Engineer: The target is a bacterial DUF6922 domain-containing protein: MKHLFWDYEWNSVMKNLNSYFVISRVLELGNKEDFKILRSVVKDESIINFLKSEKAQRFLSKQSLNFWKIYYGIEK

The starting nanobody is: QVQLVETGGGLVQPGGSLRLSCTASGFISSTDDRTWYRQAPGKQRELVAVIRDEDGKANYTDSVRGRFTISRDNTKNMVYLQMNSLKPEDTAVYYCNVFGSSSWGQGTQVTVSS

Here is the predicted structure of the unmutated complex.
Amino acid sequence: MKHLFWDYEWNSVMKNLNSYFVISRVLELGNKEDFKILRSVVKDESIINFLKSEKAQRFLSKQSLNFWKIYYGIEK
Amino acid sequence: QVQLVETGGGLVQPGGSLRLSCTASGFISSTDDRTWYRQAPGKQRELVAVIRDEDGKANYTDSVRGRFTISRDNTKNMVYLQMNSLKPEDTAVYYCNVFGSSSWGQGTQVTVSS
């Protein structure tokens, strides 16, 4: 996951200053292994709550948001 | 890495049905989530359906829900897409994939025309 946060100091990321920020970066830019790591420390409920939130449109591209809502069965 | 072969496309009239098949080989796990995408001319490739390994749940984009069914046969590494009540707007090249893969097959053309 560290490679996803090239524009931030890793210490700040590790402190999890904004879990929506970490979740969104993994969902937008992460590979399969990054997603597995995310799910090992974040419950699916938290990911689903992020995707349902108004902030998801600000953090994710339209394509990514659409993909992950379908993946989790989140209806519009 | 992963090799994907889509079959079963064709020309069909509106209201018709087709069944697409997906063979996947290479470095895949029977526990990987499986997907179908489609790409119409001049449009971006879009997710159509996903079947999750964790709970076997299938989810669909709104435009195909109730008409399309994704299914899998893990003993053969096969994934299927049953397409019923086809509409002209379903015309596209259909691609299967394995979650997380950046490799794509050639796809199979589905054309729905009166």
């Amino acid at each position: 996951m560290k490679h996803l946060f090239w524009d931030y100091e890793w210490n700040s990321v590790m402190k999890n200053l904004n879990s929506y920020f970490v979740i969104s970066r993994v969902l937008e830019l992460g590979n399969k292994e990054d997603f597995k790591i995310l799910r090992s420390v974040v419950k699916d409920e938290s990911i689903i709550n992020f995707l349902k939130s108004e902030k998801a449109q600000r953090f994710l591209s339209k394509q990514s948001l659409n993909f992950w809502k379908i993946y989790y069965g989140i209806e519009k | 890495q992963v090799q994907l072969v889509e079959t079963g496309g064709g020309l069909v009239q509106p209201g018709g049905s087709l069944r697409l098949s997906c063979t996947a080989s290479g470095f895949i796990s029977s526990t990987d989530d499986r997907t179908w995408y489609r790409q119409a001319p001049g449009k971006q490739r879009e997710l159509v359906a996903v079947i999750r390994d964790e709970d076997g749940k299938a989810n669909y984009t709104d435009s195909v829900r109730g008409r399309f069914t994704i299914s899998r046969d893990n003993t053969k590494n096969m994934v299927y897409l049953q397409m019923n009540s086809l509409k002209p707007e379903d015309t596209a090249v259909y691609y299967c994939n394995v979650f997380g893969s950046s490799s794509w097959g050639q796809g199979t053309q589905v054309t729905v025309s009166s």

Analyst: All the structures and binding outcomes here are computed, and none is measured.

Engineer: Numbering sequentially along each chain, could changing the binder's Asn59 to Leu weaken the predicted interaction?

Analyst: Yes, it is predicted to weaken it. In CDR2, Asn59 touches the target's Ile70 and Gly73 and hydrogen-bonds to its Tyr71 backbone. Leucine lies against Ile70 and Tyr71 but cannot make that bond, a plausible cause, though other contacts also shift.

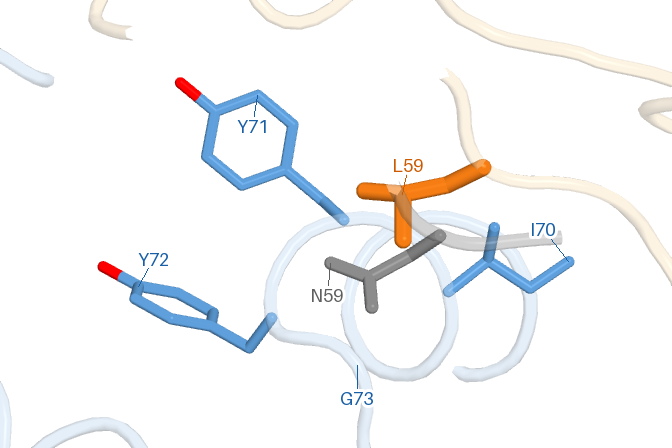
Asn59 to Leu, with the old side chain gray, the new one orange, and target Ile70, Tyr71, Tyr72 and Gly73 blue. In every panel, a dashed line is a polar contact in that particular model; the description keeps to bonds found in a majority of the models.

Engineer: True or false: Arg52 to Phe, in CDR2, alters predicted binding very little.

Analyst: False; modelled binding deteriorates. Either side chain rests against target Tyr71, but neighbouring contacts disappear, including binder Glu54's salt bridge to target Arg39. Arginine may help organize this patch.

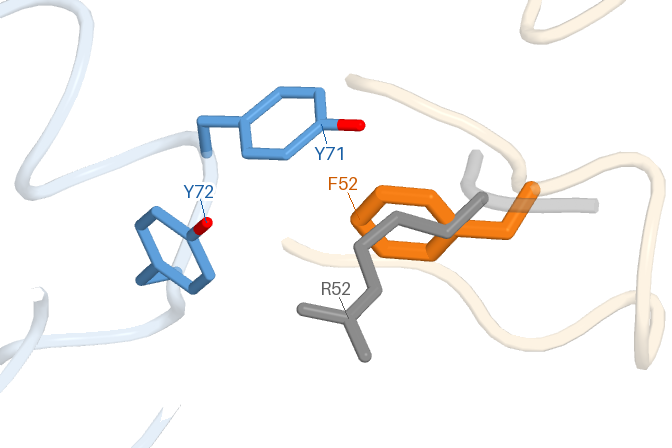
Arg52 to Phe, with target Tyr71 and Tyr72.

Engineer: Imagine a mutant with Asp32 to Ser, Arg52 to Ser and Phe99 to Leu. How would its predicted affinity compare?

Analyst: Far lower in the prediction, with no reliable placement on the target. Previously, CDR1's Asp32 pairs with target Lys32, Arg52 meets target Tyr71, and CDR3's Phe99 nestles among target Phe35, Phe67 and Trp68. No single change can be blamed.

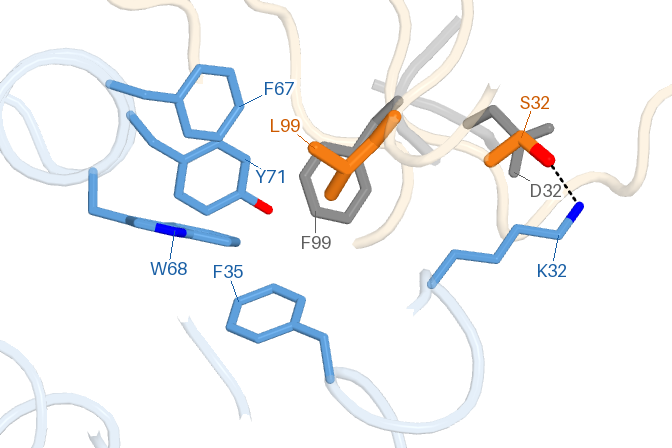
Phe99 to Leu and Asp32 to Ser, with target Lys32, Phe35, Phe67 and Trp68.

Engineer: Is Glu54 to Gln expected to reinforce the interaction?

Analyst: No, it is predicted to stay about as is, so the starting design remains the parent. This CDR2 residue trades a salt bridge with target Arg39 for a hydrogen bond, while shedding a negative charge near target Asp44. Those effects may cancel.

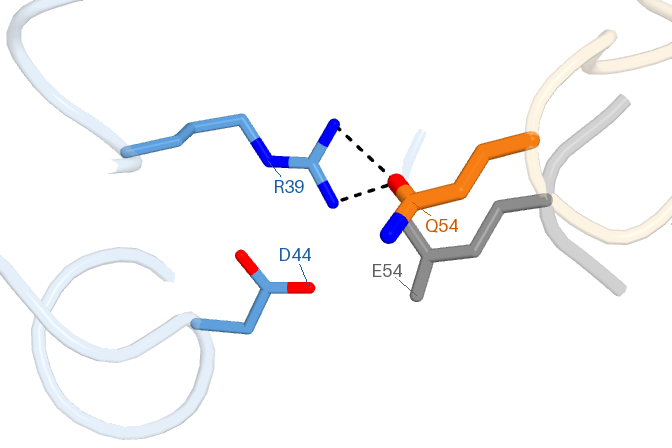
Glu54 to Gln, with target Arg39 and Asp44.

Engineer: Quick check on Glu54 to Phe: gain, loss, or wash?

Analyst: A predicted gain, and this mutant becomes the parent. The salt bridge gives way to a ring lying against target Arg39 and Tyr71. Since removing the charge with glutamine makes little difference, the added packing probably supplies the benefit.

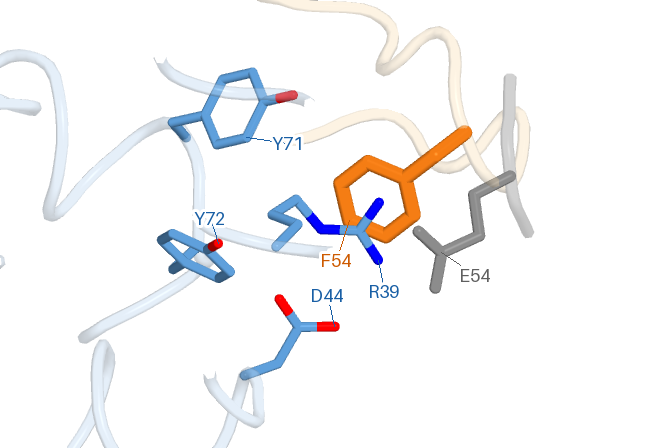
Glu54 to Phe, with target Arg39, Asp44 and Tyr71.

Engineer: Should I expect Asp53 to Ser to boost binding?

Analyst: Yes, a boost is predicted, and Ser53 is kept. Neither side chain at this CDR2 position consistently touches the target. Relative to the parent, binder Asn59 gains contact with target Ile70, but the contacts offer no clear explanation.

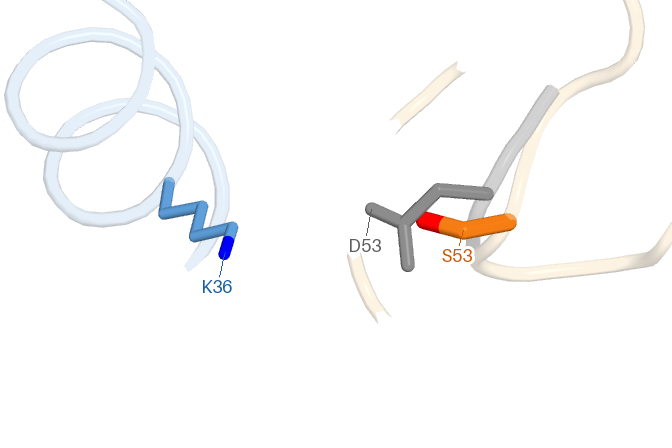
Asp53 to Ser, with target Lys36.

Engineer: Could Arg52 to Lys weaken the modelled interaction?

Analyst: Yes, expect it to weaken. Lysine keeps both the contact with target Tyr71 and the hydrogen bond that Arg52 now makes to its backbone. However, binder Asn59 loses its hold on target Ile70 and Tyr71, suggesting that arginine's shape supports its neighbour in a way charge alone cannot.

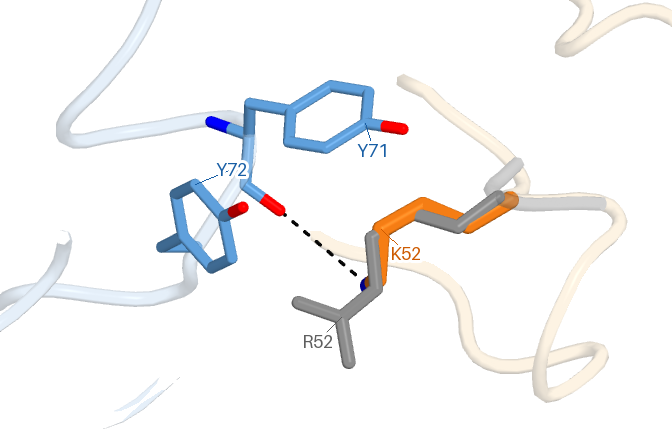
Arg52 to Lys, with target Tyr71 and Tyr72.

Engineer: True or false: compared with the parent, Asp33 to Leu makes little difference to predicted binding.

Analyst: False; computed binding deteriorates sharply. In CDR1, Asp33 sits against target Tyr71 and hydrogen-bonds to it, whereas the mutant finds no convincing bound arrangement. Leucine is roughly similar in size but nonpolar, so the polar interaction probably matters.

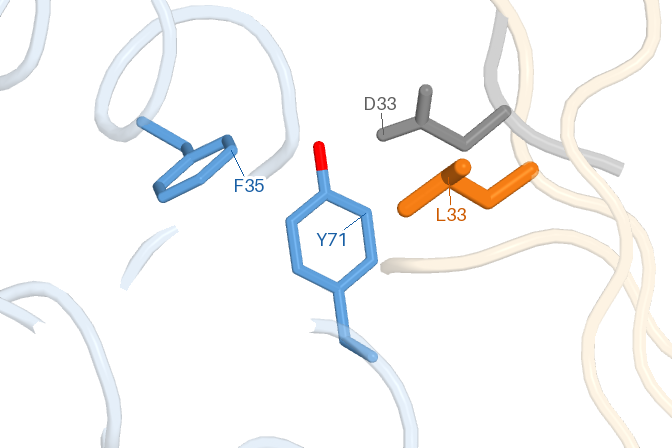
Asp33 to Leu, with target Phe35 and Tyr71.

Engineer: Suppose the parent takes Asp33 to Phe, Arg52 to Ala and Phe99 to Tyr. How would it compare?

Analyst: Its predicted affinity is much lower, and its position on the target is uncertain. The first two changes remove side chains that hydrogen-bond to target Tyr71, and the third adds a hydroxyl where the parent meets the target's aromatic cluster. Any of them could contribute.

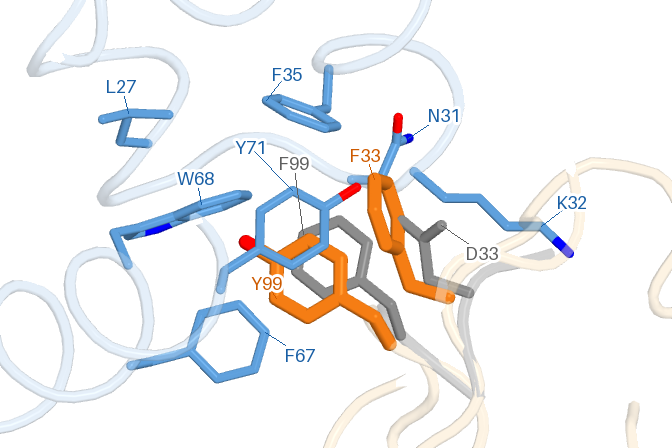
Phe99 to Tyr and Asp33 to Phe, overlaid on the parent's pose, with target Phe35, Phe67, Trp68 and Tyr71.

Engineer: Are Phe27 to Trp, Asp33 to Leu and Phe99 to Asn together expected to reinforce the interaction?

Analyst: No, they are predicted to undermine it severely, leaving no trustworthy complex. In the parent, CDR1's Phe27 touches target Lys32, as does Phe99 alongside its aromatic partners. Leu33 is already very damaging alone, so this says little about the other two changes.

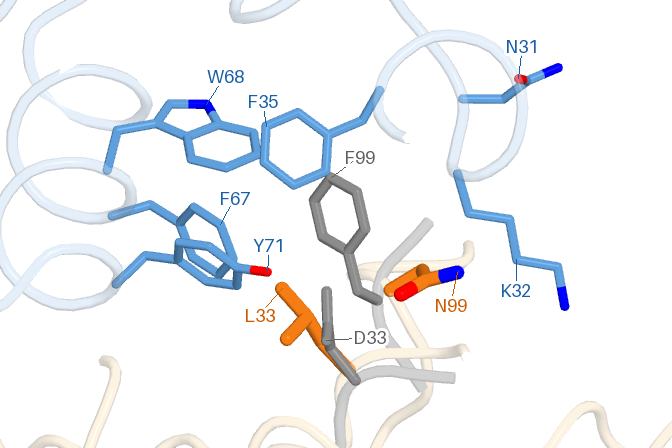
Phe99 to Asn and Asp33 to Leu, overlaid on the parent's pose, with target Lys32, Phe35, Phe67, Trp68 and Tyr71.

Engineer: Phe54 to Trp: gain, loss, or wash?

Analyst: A predicted wash, so Phe54 stays. Tryptophan still lies against target Arg39, reaches Asp44, and exchanges packing with Tyr71 for a hydrogen bond. The site seems to accept either aromatic, with no reward for the larger one.

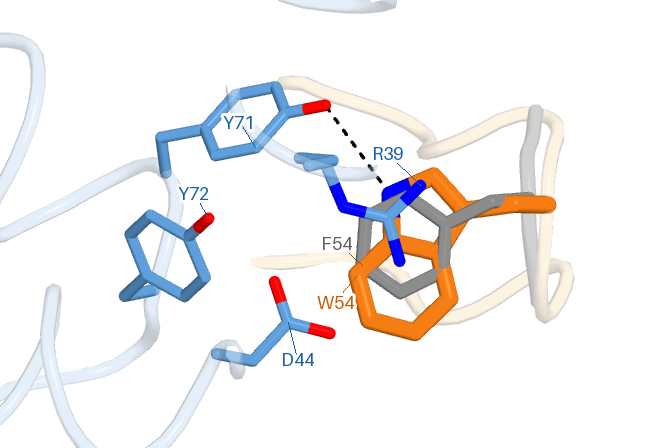
Phe54 to Trp, with target Arg39, Asp44 and Tyr71.

Engineer: Should I expect a boost from Val50 to Tyr?

Analyst: No, expect a steep decline. Val50, in CDR2, fits against target Ile70 and Tyr71, and the mutant cannot be placed with confidence. Tyrosine is probably too bulky for that space.

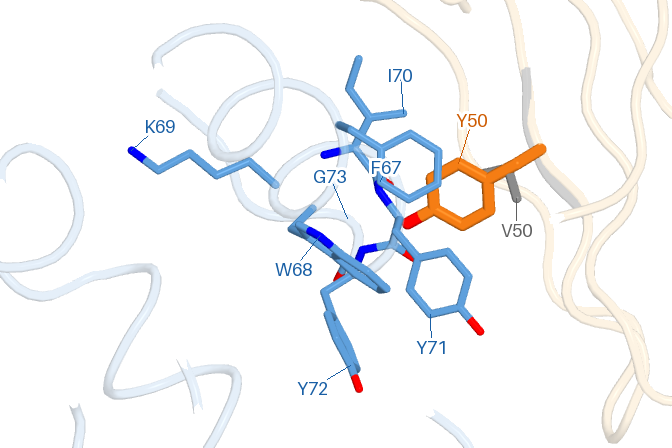
Val50 to Tyr, overlaid on the parent's pose, with target Phe67 through Gly73.

Engineer: Could Asp32 to Ser, on its own, weaken the predicted interaction?

Analyst: Yes, it is modelled as weaker. Aspartate lies against target Lys32 and forms a salt bridge, while neutral serine only grazes it. Losing the charge pair is the likely cost, though binder Asn59 also slips away from target Ile70.

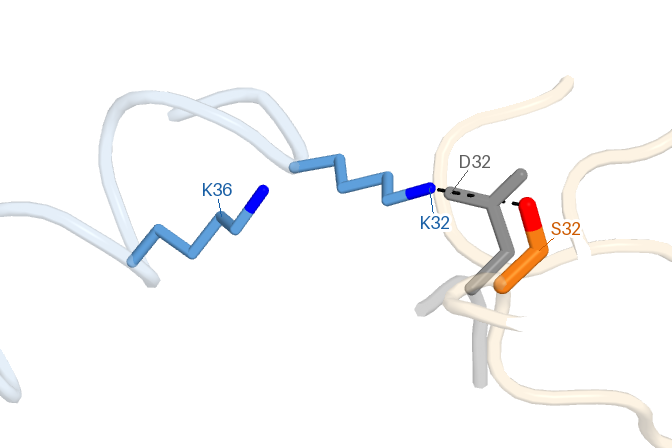
Asp32 to Ser, with target Lys32 and Lys36.

Engineer: True or false: combining Arg52 to Tyr, Phe54 to Glu and Asn59 to Ile hardly affects predicted binding.

Analyst: False; modelled binding deteriorates greatly, and no dependable pose emerges. Both side chains that bond to the target's Tyr71 backbone are replaced, as is the ring against its Arg39. That agrees with the single changes at these positions, without separating their shares.

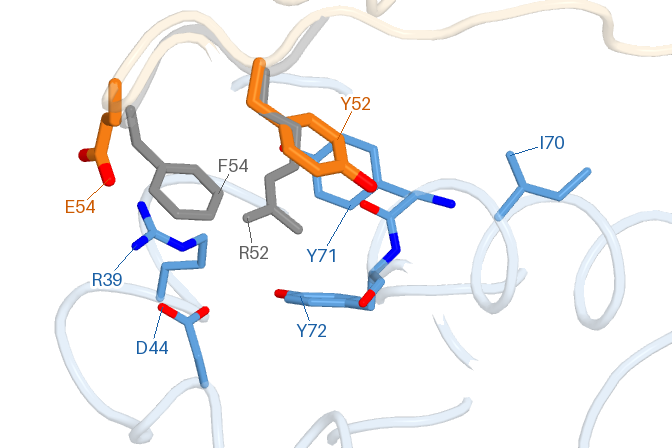
Phe54 to Glu and Arg52 to Tyr, overlaid on the parent's pose, with target Arg39, Asp44 and Tyr71.

Engineer: Imagine the parent with only Asp32 to Glu, Thr35 to Val and Phe54 to Leu. How would it compare?

Analyst: Far lower in computed affinity. Glu32 keeps the salt bridge to target Lys32 but loses the close packing. In CDR1, Val35 gives up threonine's light touch on target Phe67. Leu54 only brushes target Arg39 and leaves Tyr71. These looser fits may add up.

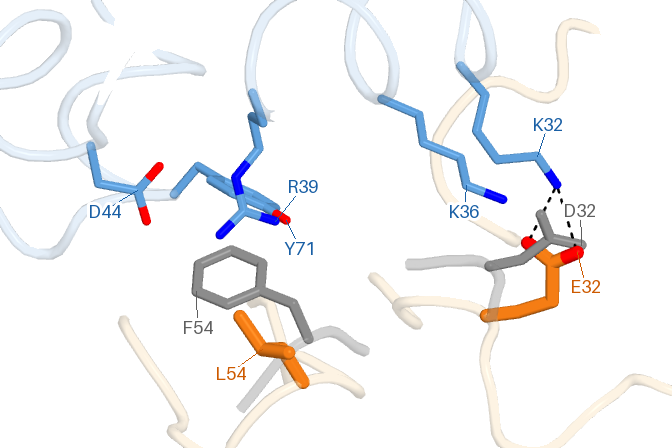
Phe54 to Leu and Asp32 to Glu, with target Lys32, Lys36, Arg39 and Tyr71.

Engineer: Are Ile28 to Val, Ala58 to Gly and Ser101 to Thr together expected to reinforce the interaction?

Analyst: Yes, reinforcement is predicted, and all three join the parent. In CDR3, Thr101 rests against target Lys32, where serine has no steady contact. CDR1's Val28 newly skims that lysine, while position 58 in CDR2 still has no lasting target contact. The binder's Phe27 backbone also gains a hydrogen bond to Lys32, and its Asp32 pairs with target Lys36, though near the like-charged target Glu33. A better fit around Lys32 may explain it, but the credit belongs to the set.

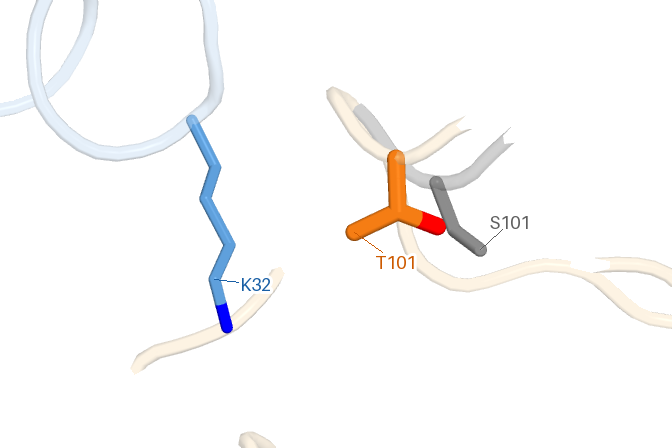
Ser101 to Thr, with target Lys32.

Engineer: Quick check on Asn59 to Asp: gain, loss, or wash?

Analyst: A predicted loss. Contact with target Ile70 survives, but the hydrogen bond to the Tyr71 backbone goes. Aspartate has nearly the same shape without the amide donor, which suggests, as leucine does, that this bond matters.

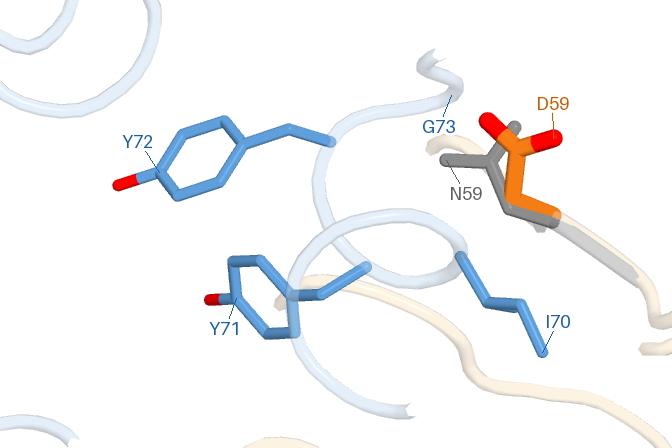
Asn59 to Asp, with target Ile70 through Gly73.

Engineer: Should I expect Asn59 to Gln, Val98 to Gly and Thr101 to Ile to boost binding?

Analyst: No, expect a large decline. Gln59 touches target Ile70 and Tyr71 without the backbone bond. Both CDR3 positions lose contact with target Lys32, which is only faint for Val98, and binder Phe27 lets go of it too. Either region could be responsible.

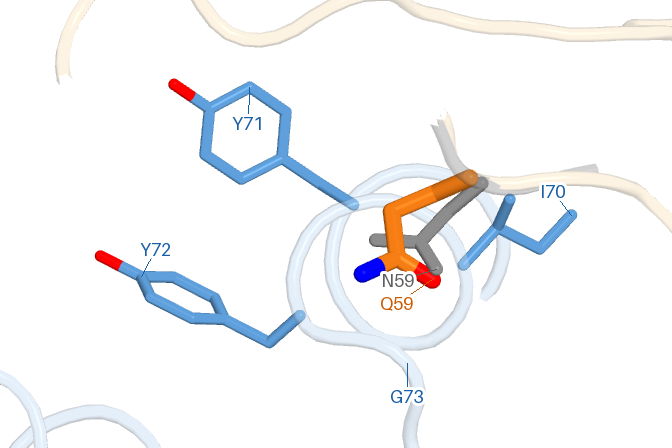
Asn59 to Gln, with target Ile70 through Gly73.

Engineer: Which design comes out best overall?

Analyst: The one carrying Ile28 to Val, Asp53 to Ser, Glu54 to Phe, Ala58 to Gly and Ser101 to Thr: QVQLVETGGGLVQPGGSLRLSCTASGFVSSTDDRTWYRQAPGKQRELVAVIRSFDGKGNYTDSVRGRFTISRDNTKNMVYLQMNSLKPEDTAVYYCNVFGTSSWGQGTQVTVSS

It is predicted to bind far better than the start, with moderate confidence in the modelled interface.

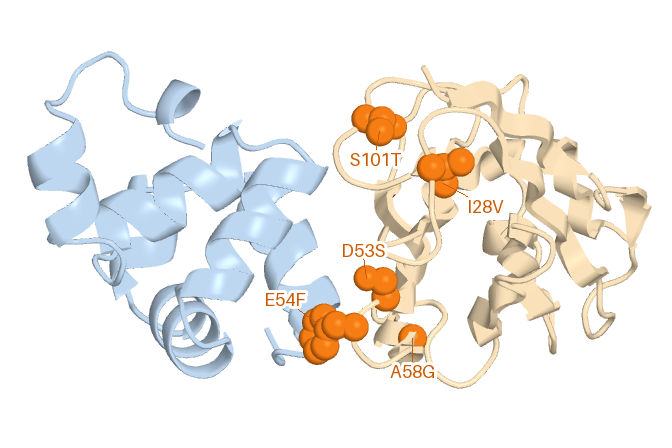
The final complex, with the target pale blue, the binder pale orange, and side chains that differ from the start as orange spheres.

Engineer: What does this target want from a binder?

Analyst: The predictions favor surrounding target Tyr71 with hydrogen bonds from the binder's Asp33, Arg52 and Asn59, with compact Val50 against target Ile70 and Tyr71. They favor an aromatic at binder position 54 beside target Arg39, and serine over aspartate at 53. Target Lys32 and Lys36 suit the acidic Asp32, with binder Phe27 and Thr101 also enclosing Lys32. Binder Phe99 covers target Phe35, Phe67 and Trp68, and framework Leu47 meets target Phe67 and Ile70, although no mutant isolates either.

The predictions argue against bulk at binder position 50, a nonpolar side chain at 33 and losing the charge at 32. Even close substitutes, lysine at 52 or aspartate at 59, are expected to cost binding.